Changes to a minibinder against a DUF4326 domain-containing protein

The starting design was a helical minibinder of 81 residues: DEPIDEDEFELLMDMMRFFGEEYREELREVRREARRGFRRFRRALMRLMRKIYRENPRLLERFMEEYGEEYGMDYVDFEEQ

Its target was a eukaryotic DUF4326 domain-containing protein: MSVCSIRKKDLNKRGIESFAEWLDRPDSVYIGRRQVYVQGTFNSKWKNPFSVKKYGREGCIQKYREMIVGSELMQDLEELRGKELGCWCFPEKCHGDVLLELLESRRM

Modelled complex:
Amino acid sequence: MSVCSIRKKDLNKRGIESFAEWLDRPDSVYIGRRQVYVQGTFNSKWKNPFSVKKYGREGCIQKYREMIVGSELMQDLEELRGKELGCWCFPEKCHGDVLLELLESRRM
Amino acid sequence: DEPIDEDEFELLMDMMRFFGEEYREELREVRREARRGFRRFRRALMRLMRKIYRENPRLLERFMEEYGEEYGMDYVDFEEQ
Repeated sequence: MSVCSIRKKDLNKRGIESFAEWLDRPDSVYIGRRQVYVQGTFNSKWKNPFSVKKYGREGCIQKYREMIVGSELMQDLEELRGKELGCWCFPEKCHGDVLLELLESRRM
Repeated sequence: DEPIDEDEFELLMDMMRFFGEEYREELREVRREARRGFRRFRRALMRLMRKIYRENPRLLERFMEEYGEEYGMDYVDFEEQ
């Protein structure tokens, strides 16, 4: 139940050599979009389709929250419990933080 | 085979706006390859990125910062490919 950086330098500090190696771990969940620079990435169902360029950092996060709350993905949130959510923005605030917040609100 | 998505098309447009004066011919090739699918687009794009890195590394850095494209760049080996 955390967000982590999957930038190469950040993974390498953990002894993980590549995105593919990180993704192969059983508790890894990729929450980003397909990246032309990084082979093996794909459009996650958890991706944020609202760009920072168009909406600003806070704006894209708020639009993501509104989208997720009104979507069927809310039924899938429990898939993320106990997982490490891989994104490119960490430690900057991103849509991964929205997913953590929504999951925490469903605590028992 | 698989077409480029809306975000990849927007990246191409941003590159055309930013590099269009200096890399006009190369960007035309990237656009042609993009019409043929994601794998062709990626290959042509990476070829152009390596060329820009060799010729204008500061300009490439400015593009990445201005358009928020610096993510994942440390996965690219500009010297071995």

Every structure and binding outcome here was computed, with none measured by experiment.

The binder sat mostly on target loops. Its helix 3 laid F38, F41 and L45 against target V36, and M46 and M49 against target Y37. Acidic residues near its N-terminus formed salt bridges: E2 and E8 with target R34, D7 with target R33, and D14 with target K53. In its C-terminal loop, Y75 nestled among target R7, K8, S18, F19, V38 and W88. Each variant was made from the incumbent, the best binder design up to that point.

1. With D to T at position 5 and G to P at position 72, the modelled complex seemed more tightly bound. T5 gave up a hydrogen bond to target N43. Loop residue G72 had only grazed the target, whereas proline rested against target Q35 and W88. Binder L11 also settled onto target V36 and Y37, while binder Y71 left target R7 and W88. Proline may have added nonpolar surface and stiffened the loop, though neither change was tested alone. Both were carried forward.

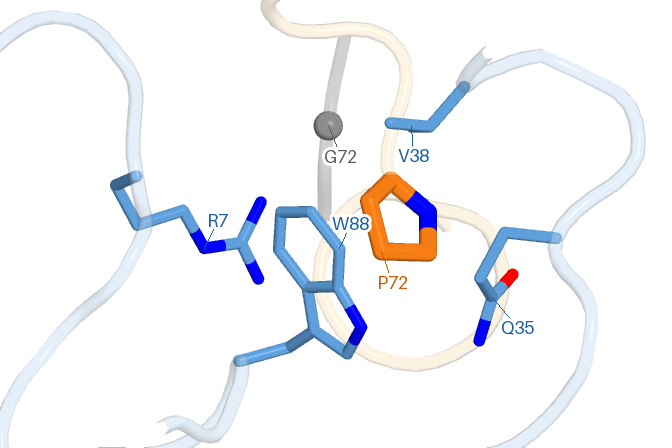
G to P at position 72 beside target R7, Q35, V38 and W88, with the old side chain gray, the new one orange and target residues blue. Here and below, any dashes link polar atoms that lie close in one sampled model; some don't hold up in repeat predictions, and the text doesn't count them.

2. According to the prediction, the variant with Y to A at position 71 and M to F at position 73 bound worse than the incumbent. Both loop positions still touched target Y37. Despite some new contacts elsewhere, binder L11 lost target V36, binder L45 lost target Y37, and binder D74 lost its salt bridge to target R7. The altered side-chain sizes may have shifted the surrounding fit. Neither change was kept.

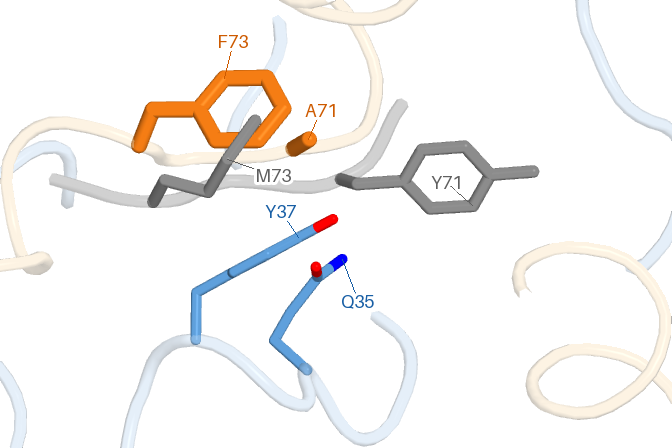
Y to A at position 71 and M to F at position 73, with target Q35 and Y37.

3. Against this target, the variant with M to L at position 46 and V to I at position 76 was a better predicted binder than the incumbent. Position 46 in helix 3 and position 76 in the loop lay against target Y37 before and after, while binder Y71 slipped off it. The contacts did not explain the gain, though a snugger hydrophobic fit around the ring was plausible. This variant became the incumbent.

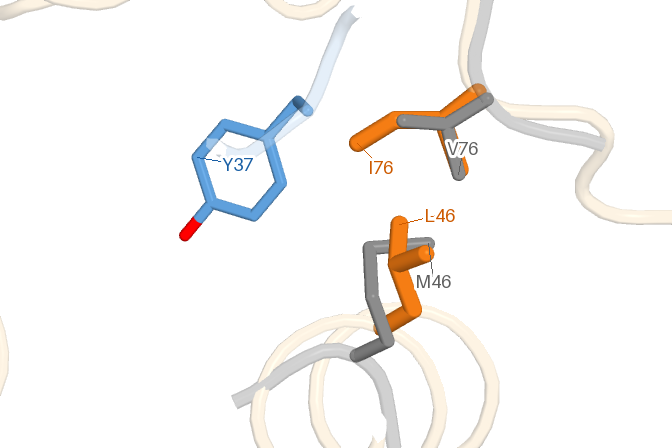
M to L at position 46 and V to I at position 76, with target Y37.

4. When M to Q at position 15 was introduced, predicted binding held steady. The helix 1 methionine had only brushed target Y37, and glutamine hydrogen-bonded to it. Binder E69 meanwhile left target C89, and binder E70 lost its salt bridge to target R33, perhaps cancelling any benefit. The incumbent stayed.

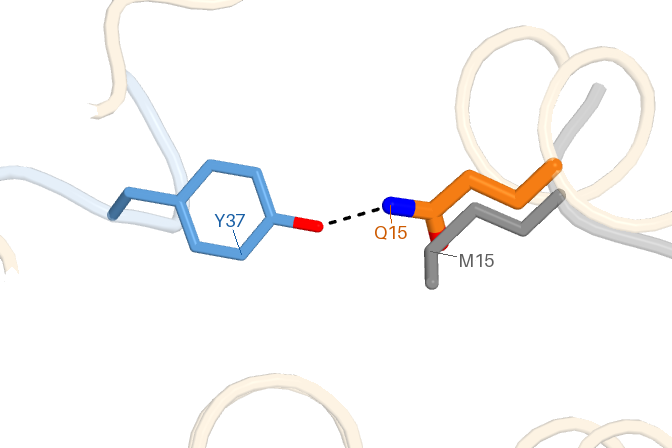
M to Q at position 15, with target Y37.

5. With D to Q at position 14 and E to N at position 70, the modelled complex seemed far more loosely bound. D14 in helix 1 had paired with target K53, and E70 in helix 4 had held target R33 through a salt bridge and a backbone hydrogen bond. Neither neutral amide kept a lasting contact. Removing negative charge opposite this basic surface probably hurt, but the two effects could not be separated. The variant was dropped.

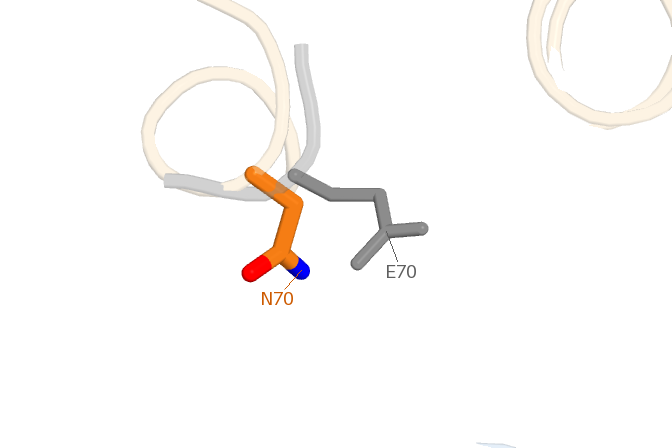
E to N at position 70, with the old binder laid onto the new pose and no target residue near enough to draw.

6. According to the prediction, the variant with P to L at position 3 bound no differently from the incumbent. Either residue in this N-terminal loop only skimmed target R34, so leucine apparently had little to grip. Proline was retained.

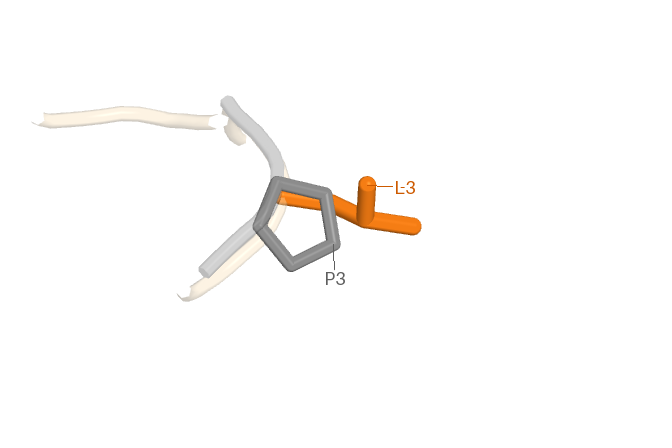
P to L at position 3, with no target residue near enough to draw.

7. For this target, the variant with E to I at position 8 and E to K at position 70 was a far worse predicted binder than the incumbent. Isoleucine in helix 1 lost the salt bridge to target R34. Lysine left target R33 and instead touched target Q35 and S51. Binder D7 also let go of target R33, although binder E10 paired with it. Losing one acid and reversing another likely suited these arginines poorly. Both changes were discarded.

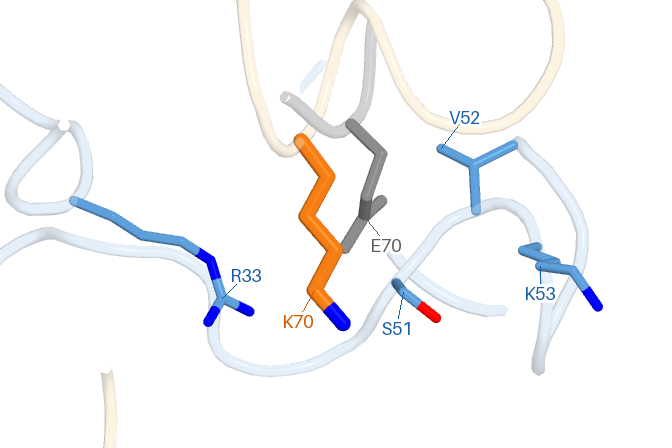
E to K at position 70, with target R33, S51, V52 and K53.

8. Introducing E to D at position 8 left predicted binding about the same. The shorter acid still formed the salt bridge with target R34, suggesting that side-chain length mattered little while the charge remained. Glutamate stayed.

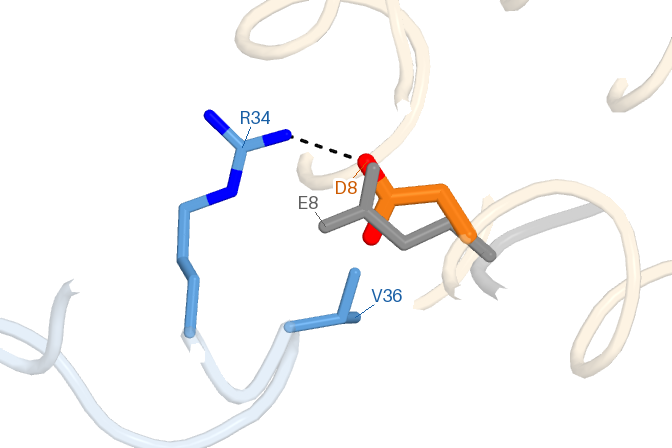
E to D at position 8, with target R34 and V36.

9. With M to I at position 15 and F to M at position 38, the computed complex seemed much more loosely bound. F38 in helix 3 had pressed against target R34 and V36, which methionine hardly reached. I15 made no lasting contact, and binder L11 came away from target V36 and Y37. Loss of the broad aromatic face was a plausible cause, although a branched residue in helix 1 could also have contributed. Neither change was kept.

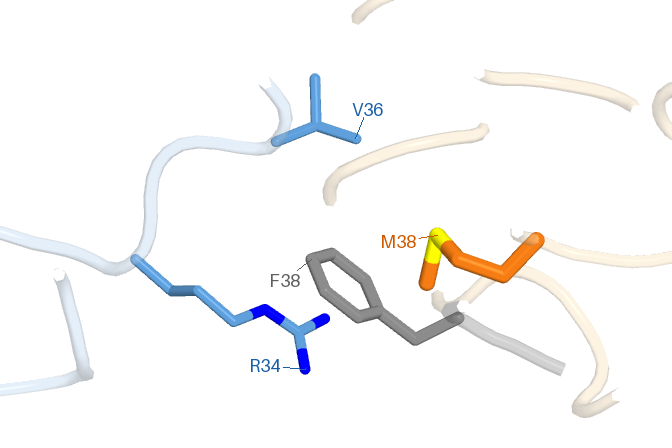
F to M at position 38, with target R34 and V36.

10. By the prediction, the variant with E to R at position 10 and D to N at position 14 bound far worse than the incumbent. Position 10 had no stable target contact in either form, while N14 lost the salt bridge to target K53. Binder L11 again left target V36 and Y37. Making helix 1 less negative probably weakened its attraction to the basic surface. The incumbent stood.

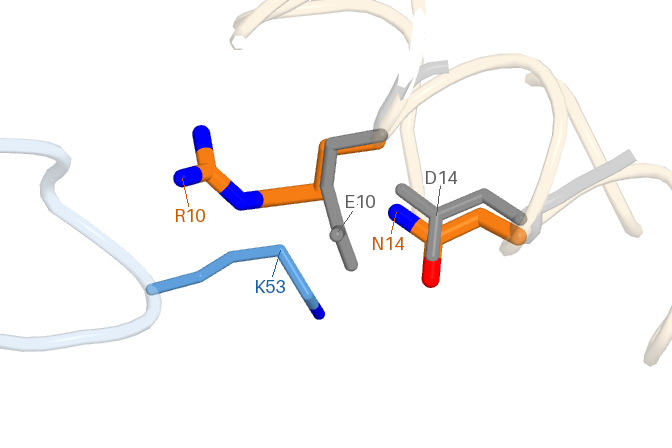
E to R at position 10 and D to N at position 14, with target K53.

11. Against the target, the variant with L to S at position 45 was a better predicted binder than the incumbent. The helix 3 leucine had leaned on target V36 and Y37. Serine gave up the former but stayed against Y37 and hydrogen-bonded to it, and binder E70 gained a backbone hydrogen bond to target Q35. A small hydroxyl side chain seemed to suit the tyrosine, which has a polar group as well as a ring. This change was carried forward.

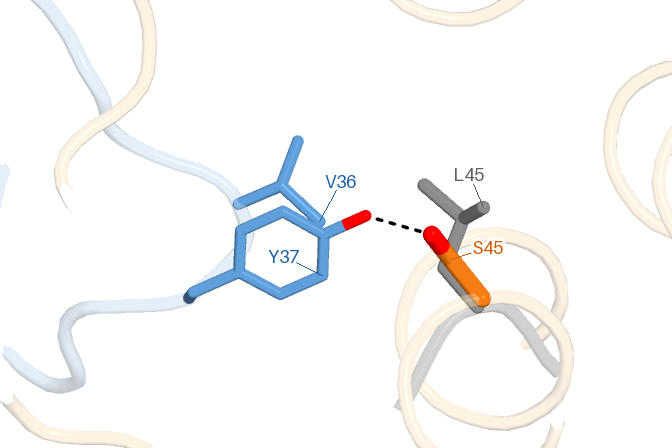
L to S at position 45, with target V36 and Y37.

12. When P to G at position 72 and I to F at position 76 were introduced, predicted binding was far looser. The binder could not be placed reliably, so it was unclear what replaced the contacts of P72 with target Q35 and W88, or of I76 with target Y37. A floppier loop or an oversized ring could only be guessed at. The variant was dropped.

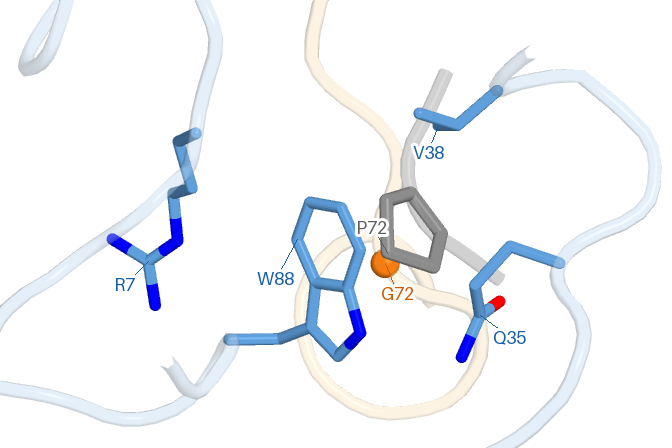
P to G at position 72, with target R7, Q35, V38 and W88.

13. With L to F at both positions 11 and 46, the modelled complex seemed far more loosely bound. Like the leucines, F11 in helix 1 touched target V36 and Y37, and F46 in helix 3 touched target Y37. Binder E8 came off target V36, which hardly explained so large a fall. The bulkier rings may have crowded the site. Both leucines stayed.

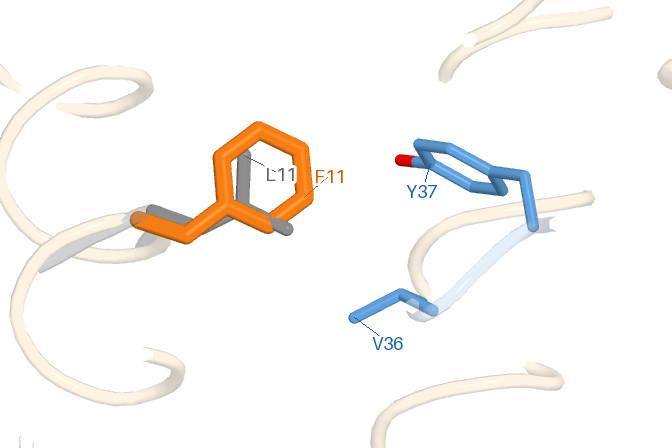
L to F at position 11, with target V36 and Y37.

14. According to the prediction, the variant with E to G at position 69 and Y to F at position 71 bound much worse than the incumbent. E69 had formed a salt bridge with target R57 and rested on target C89, and glycine did neither. Position 71 only grazed target Q35 either way, while packing around target V36 and Y37 thinned. The missing acid, or a less stable helix 4, offered a likely but unisolated cause. Neither change was kept.

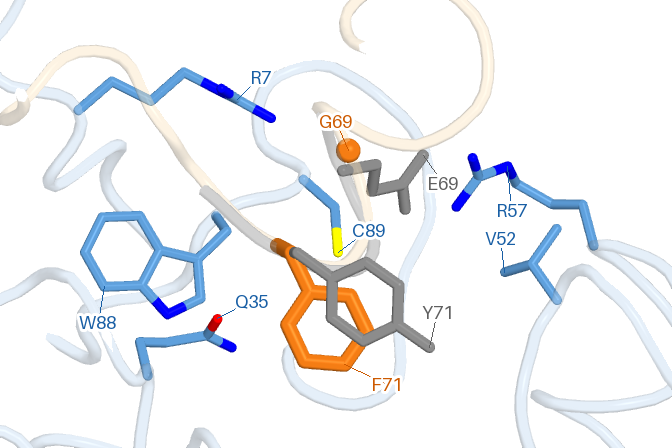
E to G at position 69 and Y to F at position 71, with target R7, Q35, V52, R57, W88 and C89.

15. For this target, the variant with Y to E at position 67 was about as good a predicted binder as the incumbent. The helix 4 tyrosine had scarcely reached target K53, whereas glutamate formed a salt bridge with it. Binder E10 also paired with target K54. Such pairs may only have repaid the cost of shedding water. Tyrosine was retained.

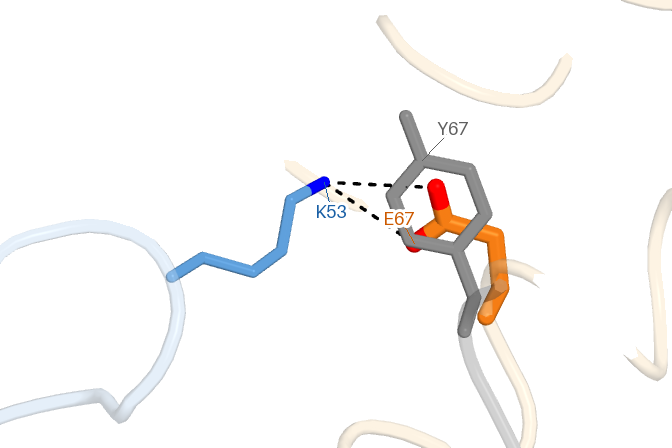
Y to E at position 67, with target K53.

16. On introducing D to N at position 7, predicted binding remained steady. Asparagine in helix 1 still lay against target R33 and replaced the salt bridge with hydrogen bonds to target R33 and N43. These apparently made up for the lost charge. The incumbent stayed.

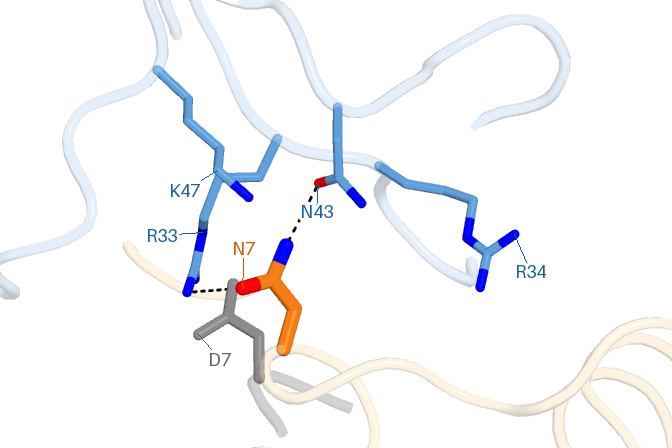
D to N at position 7, with target R33, R34, N43 and K47.

17. With L to M at position 11 and E to Q at position 66, the modelled complex seemed just as tightly bound. Flexible methionine covered target V36 and Y37 as leucine had, and position 66 in helix 4 had no lasting contact in either form. Binder E8 came off target V36 without evident cost. Neither change was carried forward.

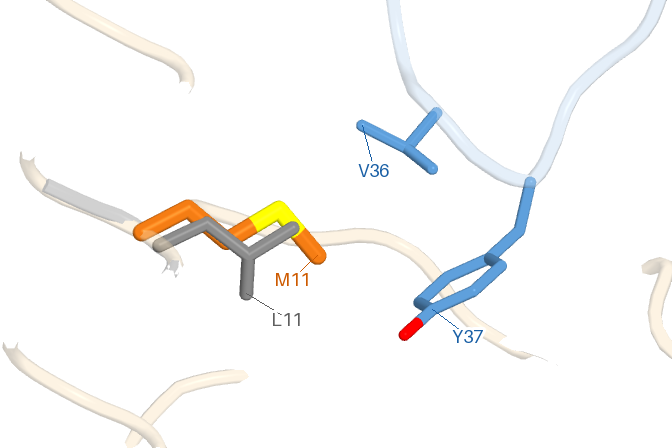
L to M at position 11, with target V36 and Y37.

18. According to the prediction, the variant with I to S at position 4 and G to N at position 68 bound about as well as the incumbent. Loop position 4 still only brushed target R34. Position 68 in helix 4 kept its hydrogen bond to target R7, presumably because that bond used the binder's backbone. Binder P3 gained a backbone hydrogen bond to target R34, while binder D74 lost its bond to the backbone of target K8. The incumbent stood.

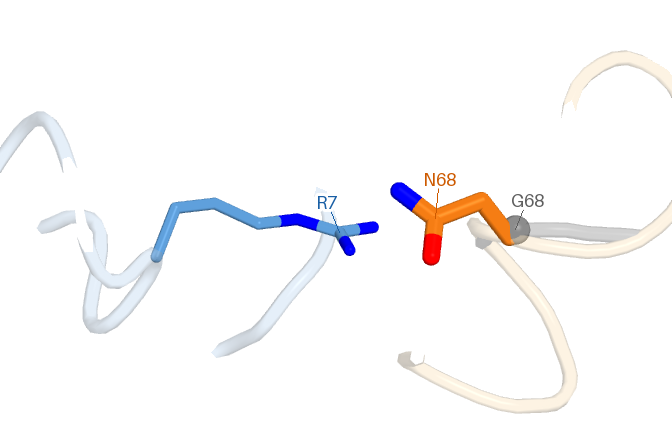
G to N at position 68, with target R7.

The best design overall was variant 11: DEPITEDEFELLMDMMRFFGEEYREELREVRREARRGFRRFRRASLRLMRKIYRENPRLLERFMEEYGEEYPMDYIDFEEQ

It carried D to T at position 5, L to S at position 45, M to L at position 46, G to P at position 72 and V to I at position 76. It was predicted to bind far better than the starting design, with a confidently modelled interface.

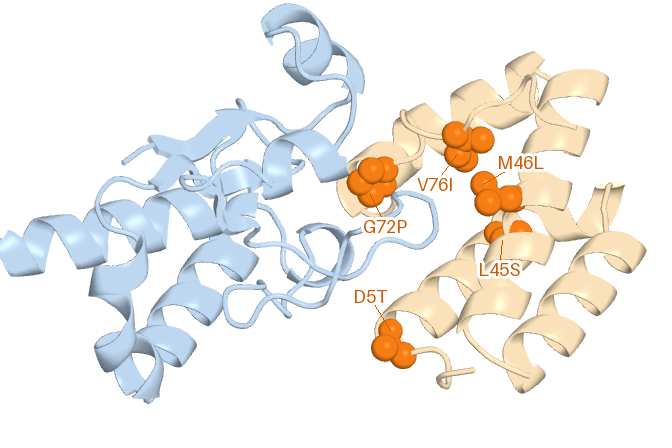
The whole final complex, with the target pale blue, the binder pale orange and side chains that differ from the start as orange spheres.

The predictions favored a close, mostly hydrophobic cradle around target V36 and Y37. It combined aromatic binder F38 and F41, medium-sized nonpolar side chains at positions 11, 46, 49, 73 and 76, and a small hydrogen-bonding serine at 45. In the binder's loop, the favored designs set P72 against target Q35 and W88, and Y75, which was never varied, among target R7, F19, W88 and their neighbors.

Around that core, the predictions favored acids facing the target's basic residues: E or D at binder position 8 for R34, E69 for R57, and E70 for R33. Binder D14 also seemed worth keeping, although its bridge to target K53 was absent from the final model. Position 7 accepted a hydrogen-bonding amide, and an extra acid at 67 added nothing. The changes to avoid, all inferred from variants with paired changes, were removing the acids at 8, 14, 69 or 70, giving up F38 or P72, and putting phenylalanine at 11, 46, 73 or 76 around target Y37.